Student: The target is a MaoC-like domain-containing protein from Gammaproteobacteria.

Target sequence: MTNLTPIKEAFRLSQDDFNRFAHLSGDHNPIHVDPDFSARTRFGATVSHGMLLFTVLRGCLLRTFPTYTLATQELVFPAPAFADEALTLRIDVTRAASSSALILNTQVLKNDGTACLQGQCYLEPNTGTAS

Starting minibinder sequence: MKVTVKSDKEVSISNDDRSIKVKKIDDDGGKQAKYILEFKGDIESLSVKEVERLDKEIDELLKKKDNEALKILKGFLIDVAGRELRRKAGFNFV

In silico complex, binder last:
Amino acid sequence: MTNLTPIKEAFRLSQDDFNRFAHLSGDHNPIHVDPDFSARTRFGATVSHGMLLFTVLRGCLLRTFPTYTLATQELVFPAPAFADEALTLRIDVTRAASSSALILNTQVLKNDGTACLQGQCYLEPNTGTAS
Amino acid sequence: MKVTVKSDKEVSISNDDRSIKVKKIDDDGGKQAKYILEFKGDIESLSVKEVERLDKEIDELLKKKDNEALKILKGFLIDVAGRELRRKAGFNFV
């Protein structure tokens, strides 16, 4: 059954999540991992790596569309996501008129609707699903 | 697979069968960067061993020169290893 309604999943990321992602990615920019440094920036607190937000998104895509693969993902990170902030992953499904591929609008949103991540992605059916 | 750094805005990992490309496109006035990730072939079939090797190669490149597109690519490699790498990292949202 094709899902035609938006997919919404609530989540939060902790400072520990930021620190773990910094360790794995090697991106130790102090805006992500140093509360004292971050307190002095215009953000006032530590912010998530953009790719940590993408990891949450891709996990949802894999669970929801297990017979598809991700061909293209556009990413923009308009606003920071803070530790322990309530966030919503939102995926709006769109279909190409003459193709089995899926075009999705993907967003990570704050409660007020501000986007921390947004972009369109393109999913193509798996070519070798019978393994 | 081979890491290619074309510029500070375009990097890729590729071989004959598979590729991951990251392009960074700066917004007018530098307000907001856009990243386009393009994938070809069966990226999910990359082994954890190959991902770890590529990760080390990227780390060596980043020590020599900072590169935001390489950082995006590295972040994606962690995710591309799939369930095993996420379990190892504890990102099952512990």

Tutor: All the structures and binding outcomes here are computed predictions, and none has been measured.

Student: In the binder's second helix, Ile72 rests against target Met51, while Lys71 has no steady contact. Might the K71A+I72A variant be expected to bind more poorly than the start?

Tutor: No; binding should be similar, so the starting design stays. Neither alanine keeps a steady hold on the target, which suggests the Met51 contact is dispensable.

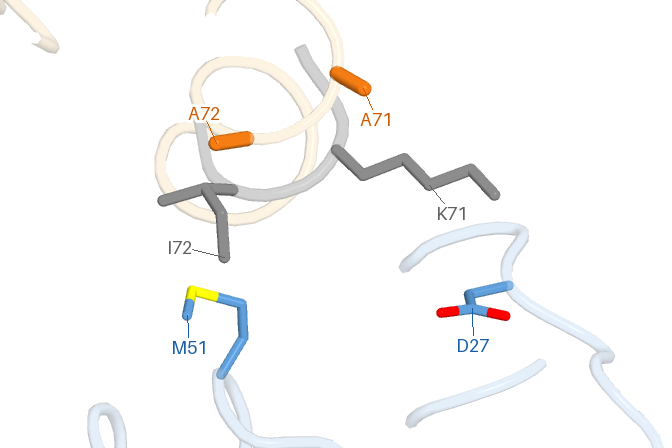
K71A+I72A near target Asp27 and Met51, with old side chains gray, new ones orange and target residues blue. The close-ups each come from a single predicted structure, whose polar contacts are dashed; the text goes by what most predictions agree on, which may be fewer bonds.

Student: On the binder's fourth strand, Ile36 grazes target Gln73, and Leu37 and Phe39 form backbone hydrogen bonds with target Gln73 and Ala71. Phe39 also packs along target Leu70 to Thr72. Does I36T+L37H+F39L reduce predicted affinity?

Tutor: Yes, sharply, and it is dropped. The variant cannot be placed reliably on the target. Disturbed strand pairing is plausible, but no single substitution can be blamed.

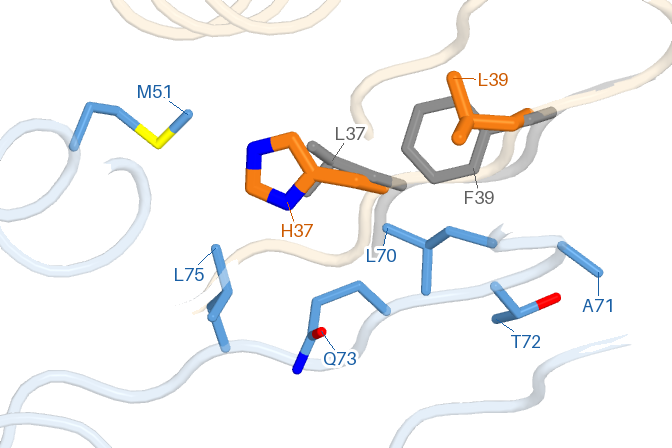
L37H+F39L laid onto the earlier design's pose, beside target Leu70, Ala71, Gln73 and Leu75.

Student: Binder Leu37 pairs with target Gln73, while Val94, at the binder's tail, has no steady partner. Is it correct to say that L37H+V94D outperforms the start in predicted binding?

Tutor: Incorrect; it underperforms. His37 keeps the backbone bond, and Asp94 only brushes target Arg63. Both replace hydrophobic side chains with polar ones, but the contacts leave the cause unclear.

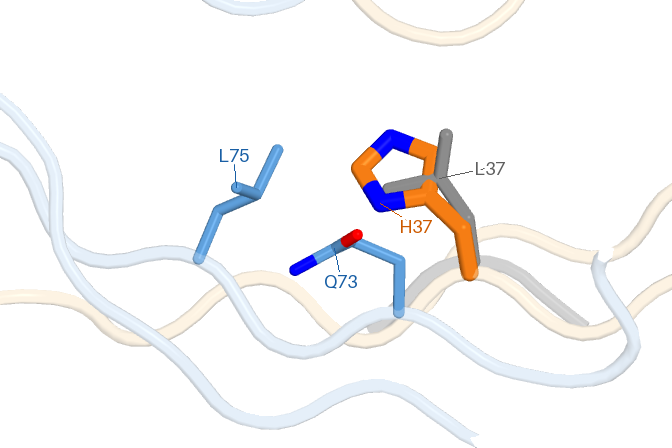
L37H beside target Gln73 and Leu75.

Student: Binder Lys34 forms a salt bridge with target Glu74, Tyr35 packs against target Phe77, and Glu44 bridges to target Arg58. Might K34E+Y35A+E44G be expected to bind more poorly?

Tutor: Yes, poorer binding is expected. Glu34 and Ala35 bond to the backbone of target Leu75, but both salt bridges and the Phe77 packing vanish. Any of those losses could contribute.

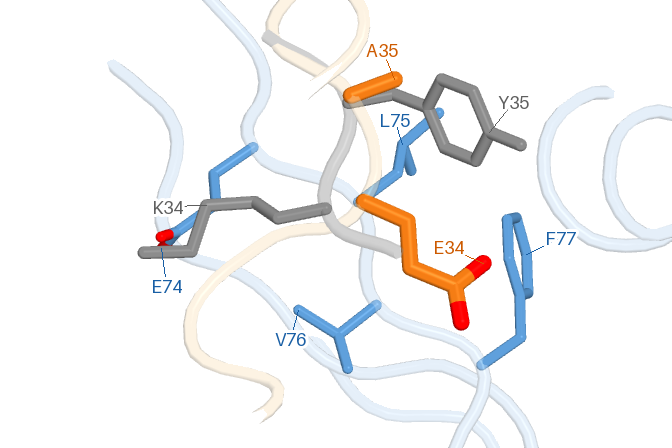
K34E+Y35A beside target Glu74, Leu75, Val76 and Phe77.

Student: Lys74, in the binder's second helix, lies against target Ser25. Does K74T reduce predicted affinity?

Tutor: No, it leaves it about as is. The shorter threonine hardly reaches Ser25, so that packing probably adds little.

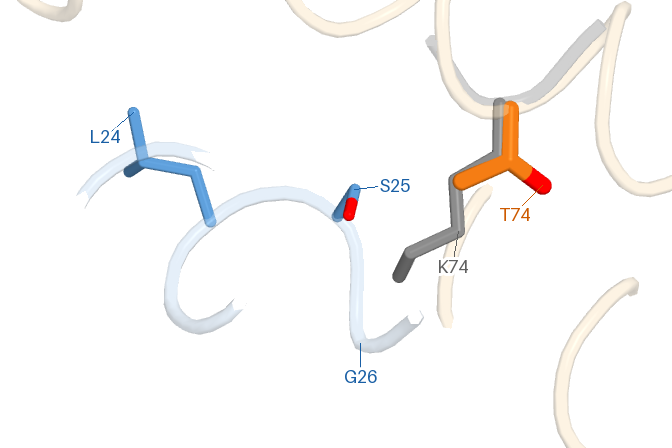
K74T near target Leu24, Ser25 and Gly26.

Student: Binder Gln32 sits against target Val76 and Pro78, and Glu44 reaches from a loop to target Arg58. Is Q32W+E44Q predicted to outperform the start?

Tutor: No; performance is on par. Trp32 covers the same residues, while Gln44 trades the salt bridge for contact with target Leu62. That bridge seems replaceable.

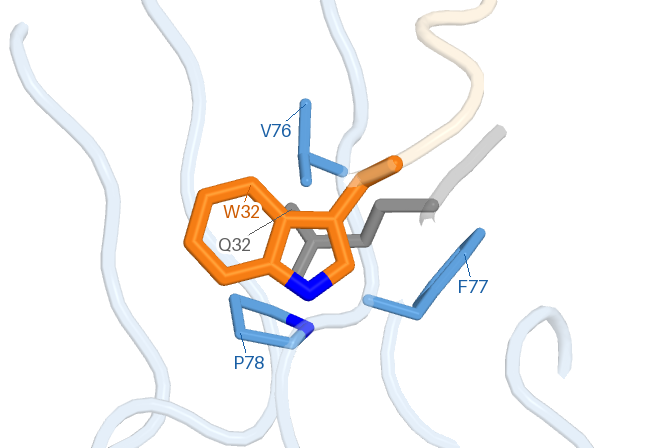
Q32W beside target Val76, Phe77 and Pro78.

Student: Asp79, in the binder's second helix, forms a salt bridge with target Arg58. Arg86, in the third, sits near that same positive charge, and both touch target Thr55. Might D79V+R86L be expected to bind more poorly?

Tutor: No; it should bind better, and it becomes the best design so far. Val79 packs against target Phe54, Thr55 and Arg58, and Leu86 against target Phe21, Leu24 and Thr55. Covering hydrophobic helix surface and removing a charge repulsion probably outweigh the lost bridge, though neither substitution is isolated.

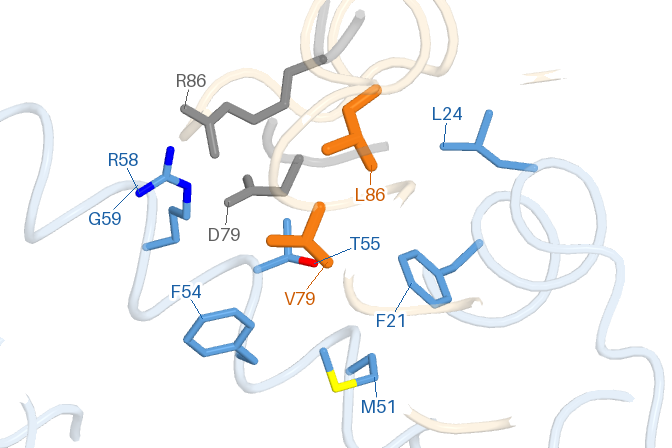
D79V+R86L among target Phe21, Leu24, Phe54, Thr55 and Arg58.

Student: Binder Glu44 still bridges to target Arg58, and loop residue Phe91 nestles among target Asp17, Arg20, Phe21 and Leu52. Does adding E44W+F91Y reduce predicted affinity?

Tutor: No, it stays similar, and neither is kept. Trp44 lies against target Arg58 and Leu70, while Tyr91 adds hydrogen bonds to the backbone of target Asp17 and Phe21. Such bonds may only repay the cost of taking a hydroxyl out of water.

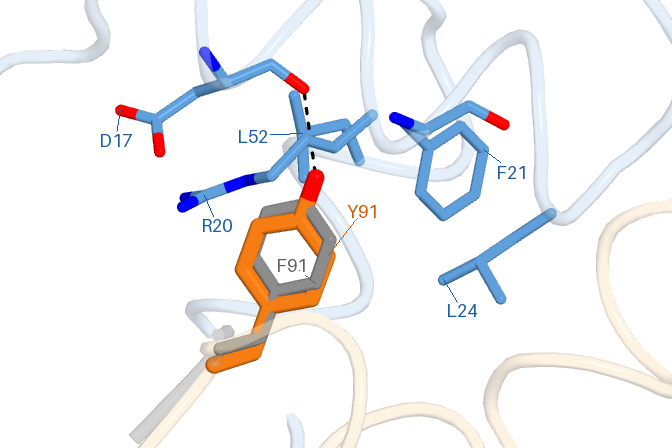
F91Y among target Asp17, Arg20, Phe21, Leu24 and Leu52.

Student: Binder Val94 now skims target Thr55 and Gly59. Is it correct that V94L outperforms the best design so far in predicted binding?

Tutor: Incorrect; the two are on par. Leu94 reaches target Leu62, but packing is lost elsewhere, perhaps cancelling the gain.

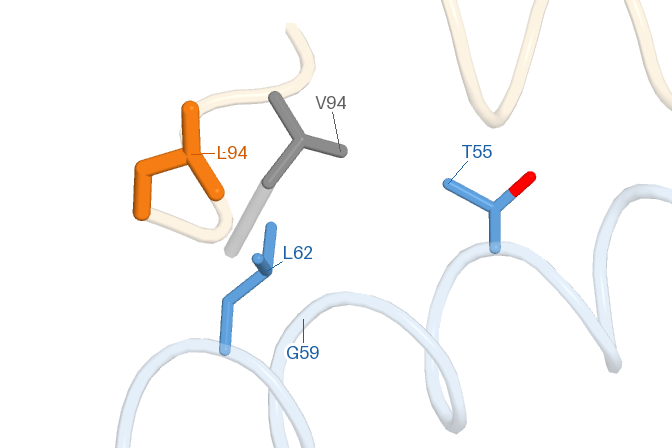
V94L near target Thr55, Gly59 and Leu62.

Student: Gly90, in a binder loop, makes only glancing contact with target Arg20. Might G90Q be expected to bind more poorly?

Tutor: No; binding should be similar. Glutamine engages Arg20 just as faintly, so the added side chain apparently finds little to do.

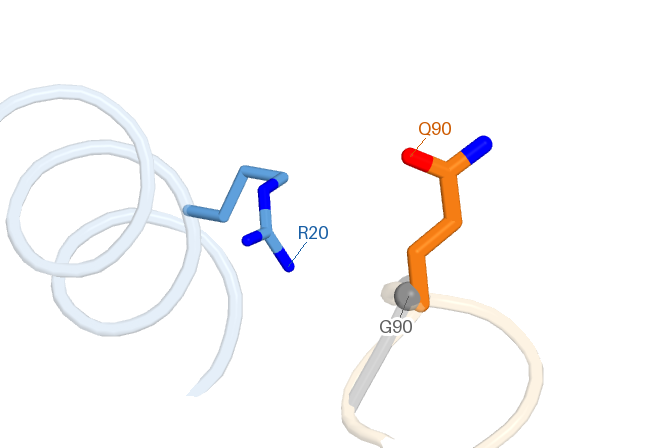
G90Q beside target Arg20.

Student: Binder Glu38 grazes target Ala71 and Thr72, and Ile78 leans on target Leu24. Does E38Y+I78V reduce predicted affinity?

Tutor: No, it leaves it much the same. Tyr38 settles against target Thr72, and the smaller Val78 still reaches Leu24, which may explain why the trimming is tolerated.

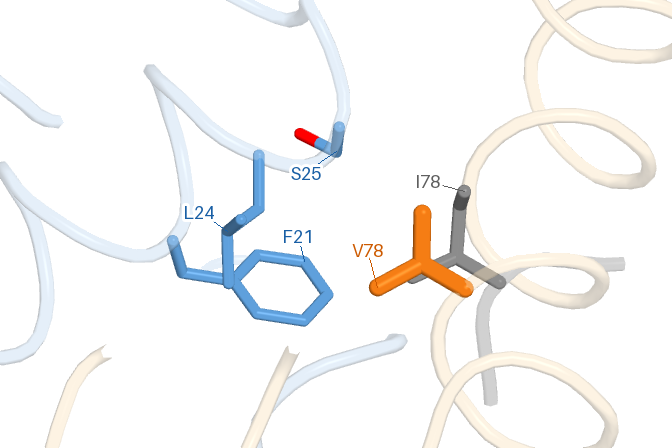
I78V near target Phe21, Leu24 and Ser25.

Student: Binder Lys34 bridges to target Glu74 and touches target Val76, while Glu38 has only its faint contacts. Is K34F+E38N predicted to outperform the best design so far?

Tutor: No; it underperforms. Asn38 gains a hydrogen bond to target Thr72, and Phe34 keeps the Val76 contact but cannot pair with Glu74. The missing charge is the likelier cause, since position 38 has already tolerated a change.

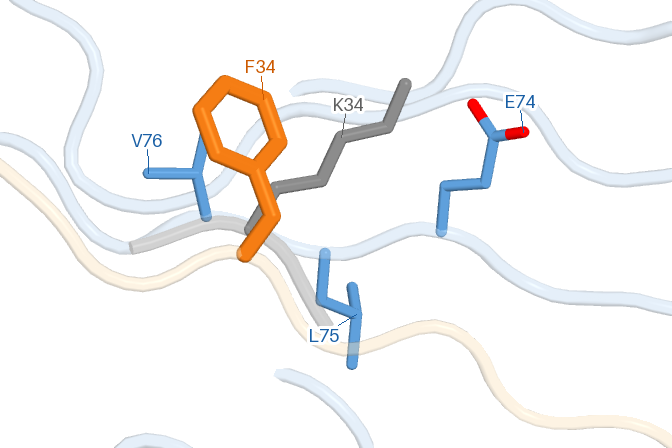
K34F beside target Glu74, Leu75 and Val76.

Student: Asp55, in the binder's first helix, scarcely reaches target Ser25. Might D55K be expected to bind more poorly?

Tutor: No; it should bind better, and it is carried forward. Lys55 donates a hydrogen bond to the backbone of target Leu24, near the end of a helix. Exposed carbonyl oxygens there probably suit a long, positive side chain better than a short, negative one.

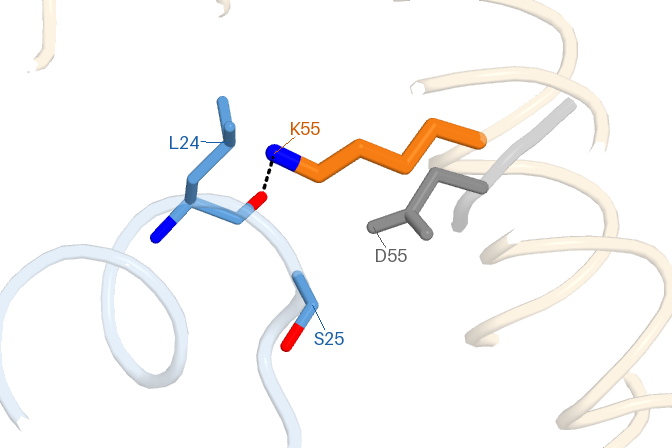
D55K beside target Leu24 and Ser25.

Student: Binder Gln32 touches target Val76 and Pro78, Val79 fits against target Phe54, Thr55 and Arg58, and Gly90 skims target Arg20. Does Q32F+V79R+G90E reduce predicted affinity?

Tutor: Yes, it reduces it. Phe32 and Arg79 keep those neighbours, and hydrogen bonds form from Arg79 to Thr55 and from Glu90 to Arg20. However, Arg79 brings positive charge toward Arg58, and binder Lys34 loses its salt bridge. Either could matter.

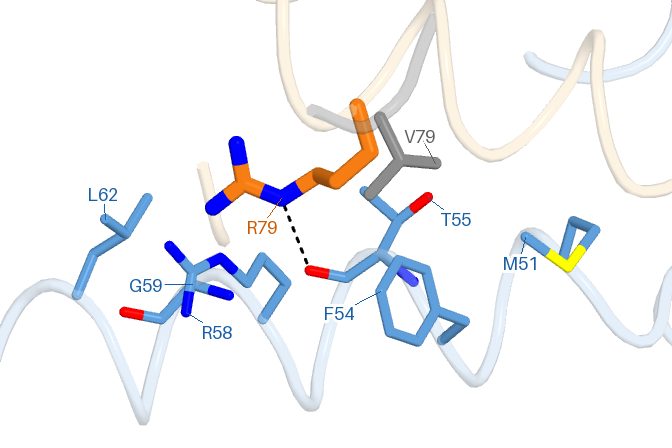
V79R among target Phe54, Thr55, Arg58 and Leu62.

Student: Binder Leu37 now packs against target Gln73 and Leu75 besides making its backbone bond, and Val94 lightly touches target Thr55, Gly59 and Leu62. Is it correct that L37Q+V94L outperforms the best design so far in predicted binding?

Tutor: Incorrect; it underperforms. Leu94 again reaches Leu62, while Gln37 keeps the backbone bond but loses the packing. V94L alone is neutral on an earlier design, so suspicion falls on a polar residue at 37, consistent with both histidine variants.

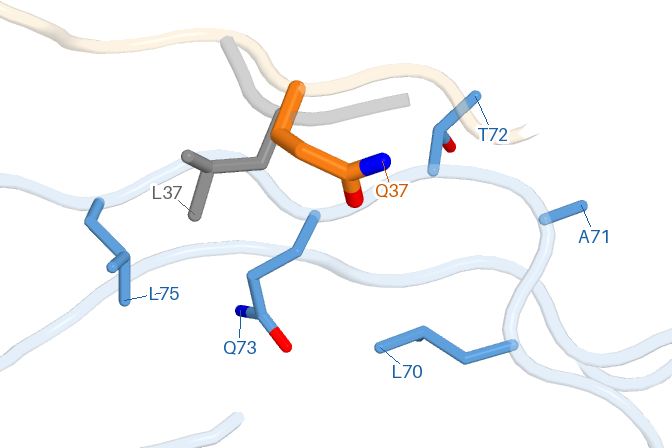
L37Q beside target Leu70, Gln73 and Leu75.

Student: Binder Lys34 pairs with target Glu74, and Val79 covers target Phe54, Thr55 and Arg58. Might K34M+V79H be expected to bind more poorly?

Tutor: Yes, poorer binding is expected. Met34 touches Glu74 without a salt bridge, and His79 gains a hydrogen bond to Thr55 but leaves Phe54. Lost charge pairing and lost hydrophobic contact may both contribute.

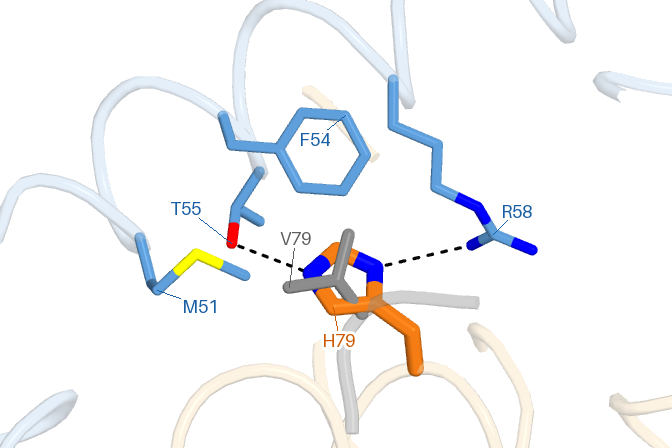
V79H near target Met51, Phe54, Thr55 and Arg58.

Student: The rings of binder Tyr35 and Phe39 rest on the target, the first at Phe77 and the second at Thr69 and Leu70. Does Y35V+F39N reduce predicted affinity?

Tutor: No, it is about unchanged, and the pair is not kept. The ring contacts go, but the backbone bonds to target Leu75 and Ala71 persist, and Asn39 bonds to the backbone of Leu70. Strand pairing seems to matter more here than the rings do.

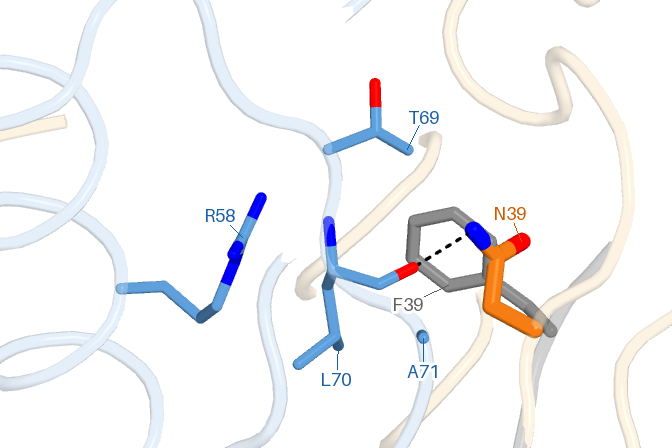
F39N near target Arg58, Thr69, Leu70 and Ala71.

Student: Asp27, on the binder's third strand, has no steady contact, and Phe39 lies on target Thr69 and Leu70. Binder loop residue Phe93 touches target Thr55 and Val56, with a backbone bond to target Arg63. Is D27L+F39L+F93L predicted to outperform the best design so far?

Tutor: Yes; it outperforms it, and all three are kept. Leu27 brushes target Val76, and Leu39 retains only the backbone bond to target Ala71. Leu93 holds its Arg63 bond and shifts onto target Gly59 and Leu62, while binder Val94 gains contact with Arg63. A better-seated tail may be the reason, but the credit cannot be divided.

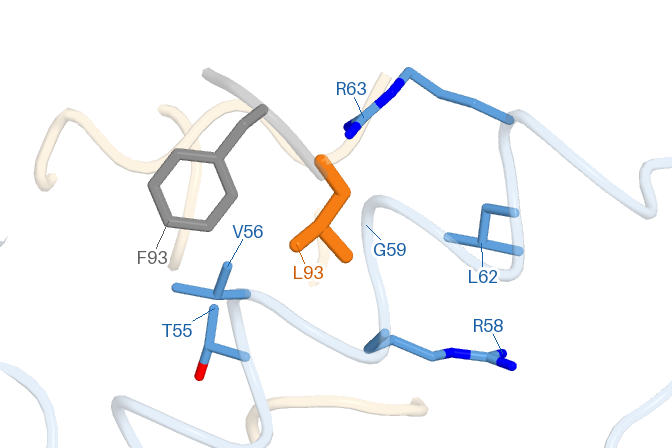
F93L among target Thr55, Val56, Gly59, Leu62 and Arg63.

Student: Which design is best overall?

Tutor: The one carrying D27L+F39L+D55K+D79V+R86L+F93L. It is predicted to bind far better than the start, with a confidently modelled interface.

Its sequence: MKVTVKSDKEVSISNDDRSIKVKKIDLDGGKQAKYILELKGDIESLSVKEVERLKKEIDELLKKKDNEALKILKGFLIVVAGRELLRKAGFNLV

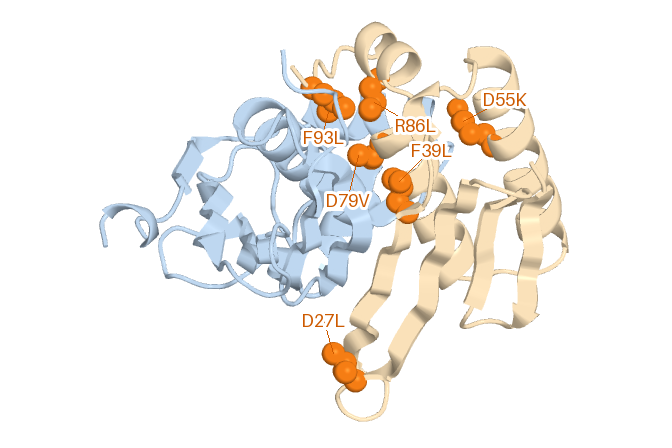
The whole final complex, with the target pale blue, the binder pale orange and side chains that differ from the start as orange spheres.

Student: What does this target want from a binder?

Tutor: The predictions favor a binder strand whose backbone at 35, 37 and 39 pairs with target Leu75, Gln73 and Ala71. Along it, they favor hydrophobic Leu37 and positive Lys34 opposite target Glu74, while the side chains at 35 and 39 can vary.

Against the target's helices, they favor aliphatic binder residues: Val79 on target Phe54, Leu86 on target Leu24, and Leu93 on target Gly59 and Leu62, although each comes with other substitutions. An aromatic ring at binder position 91 stays against target Phe21. Binder Lys55, reaching the backbone of target Leu24, is the one gain isolated by a single substitution.

They disfavor variants that remove the positive charge at 34, make 37 polar, or put a charged or polar side chain at 79, even when those variants gain hydrogen bonds.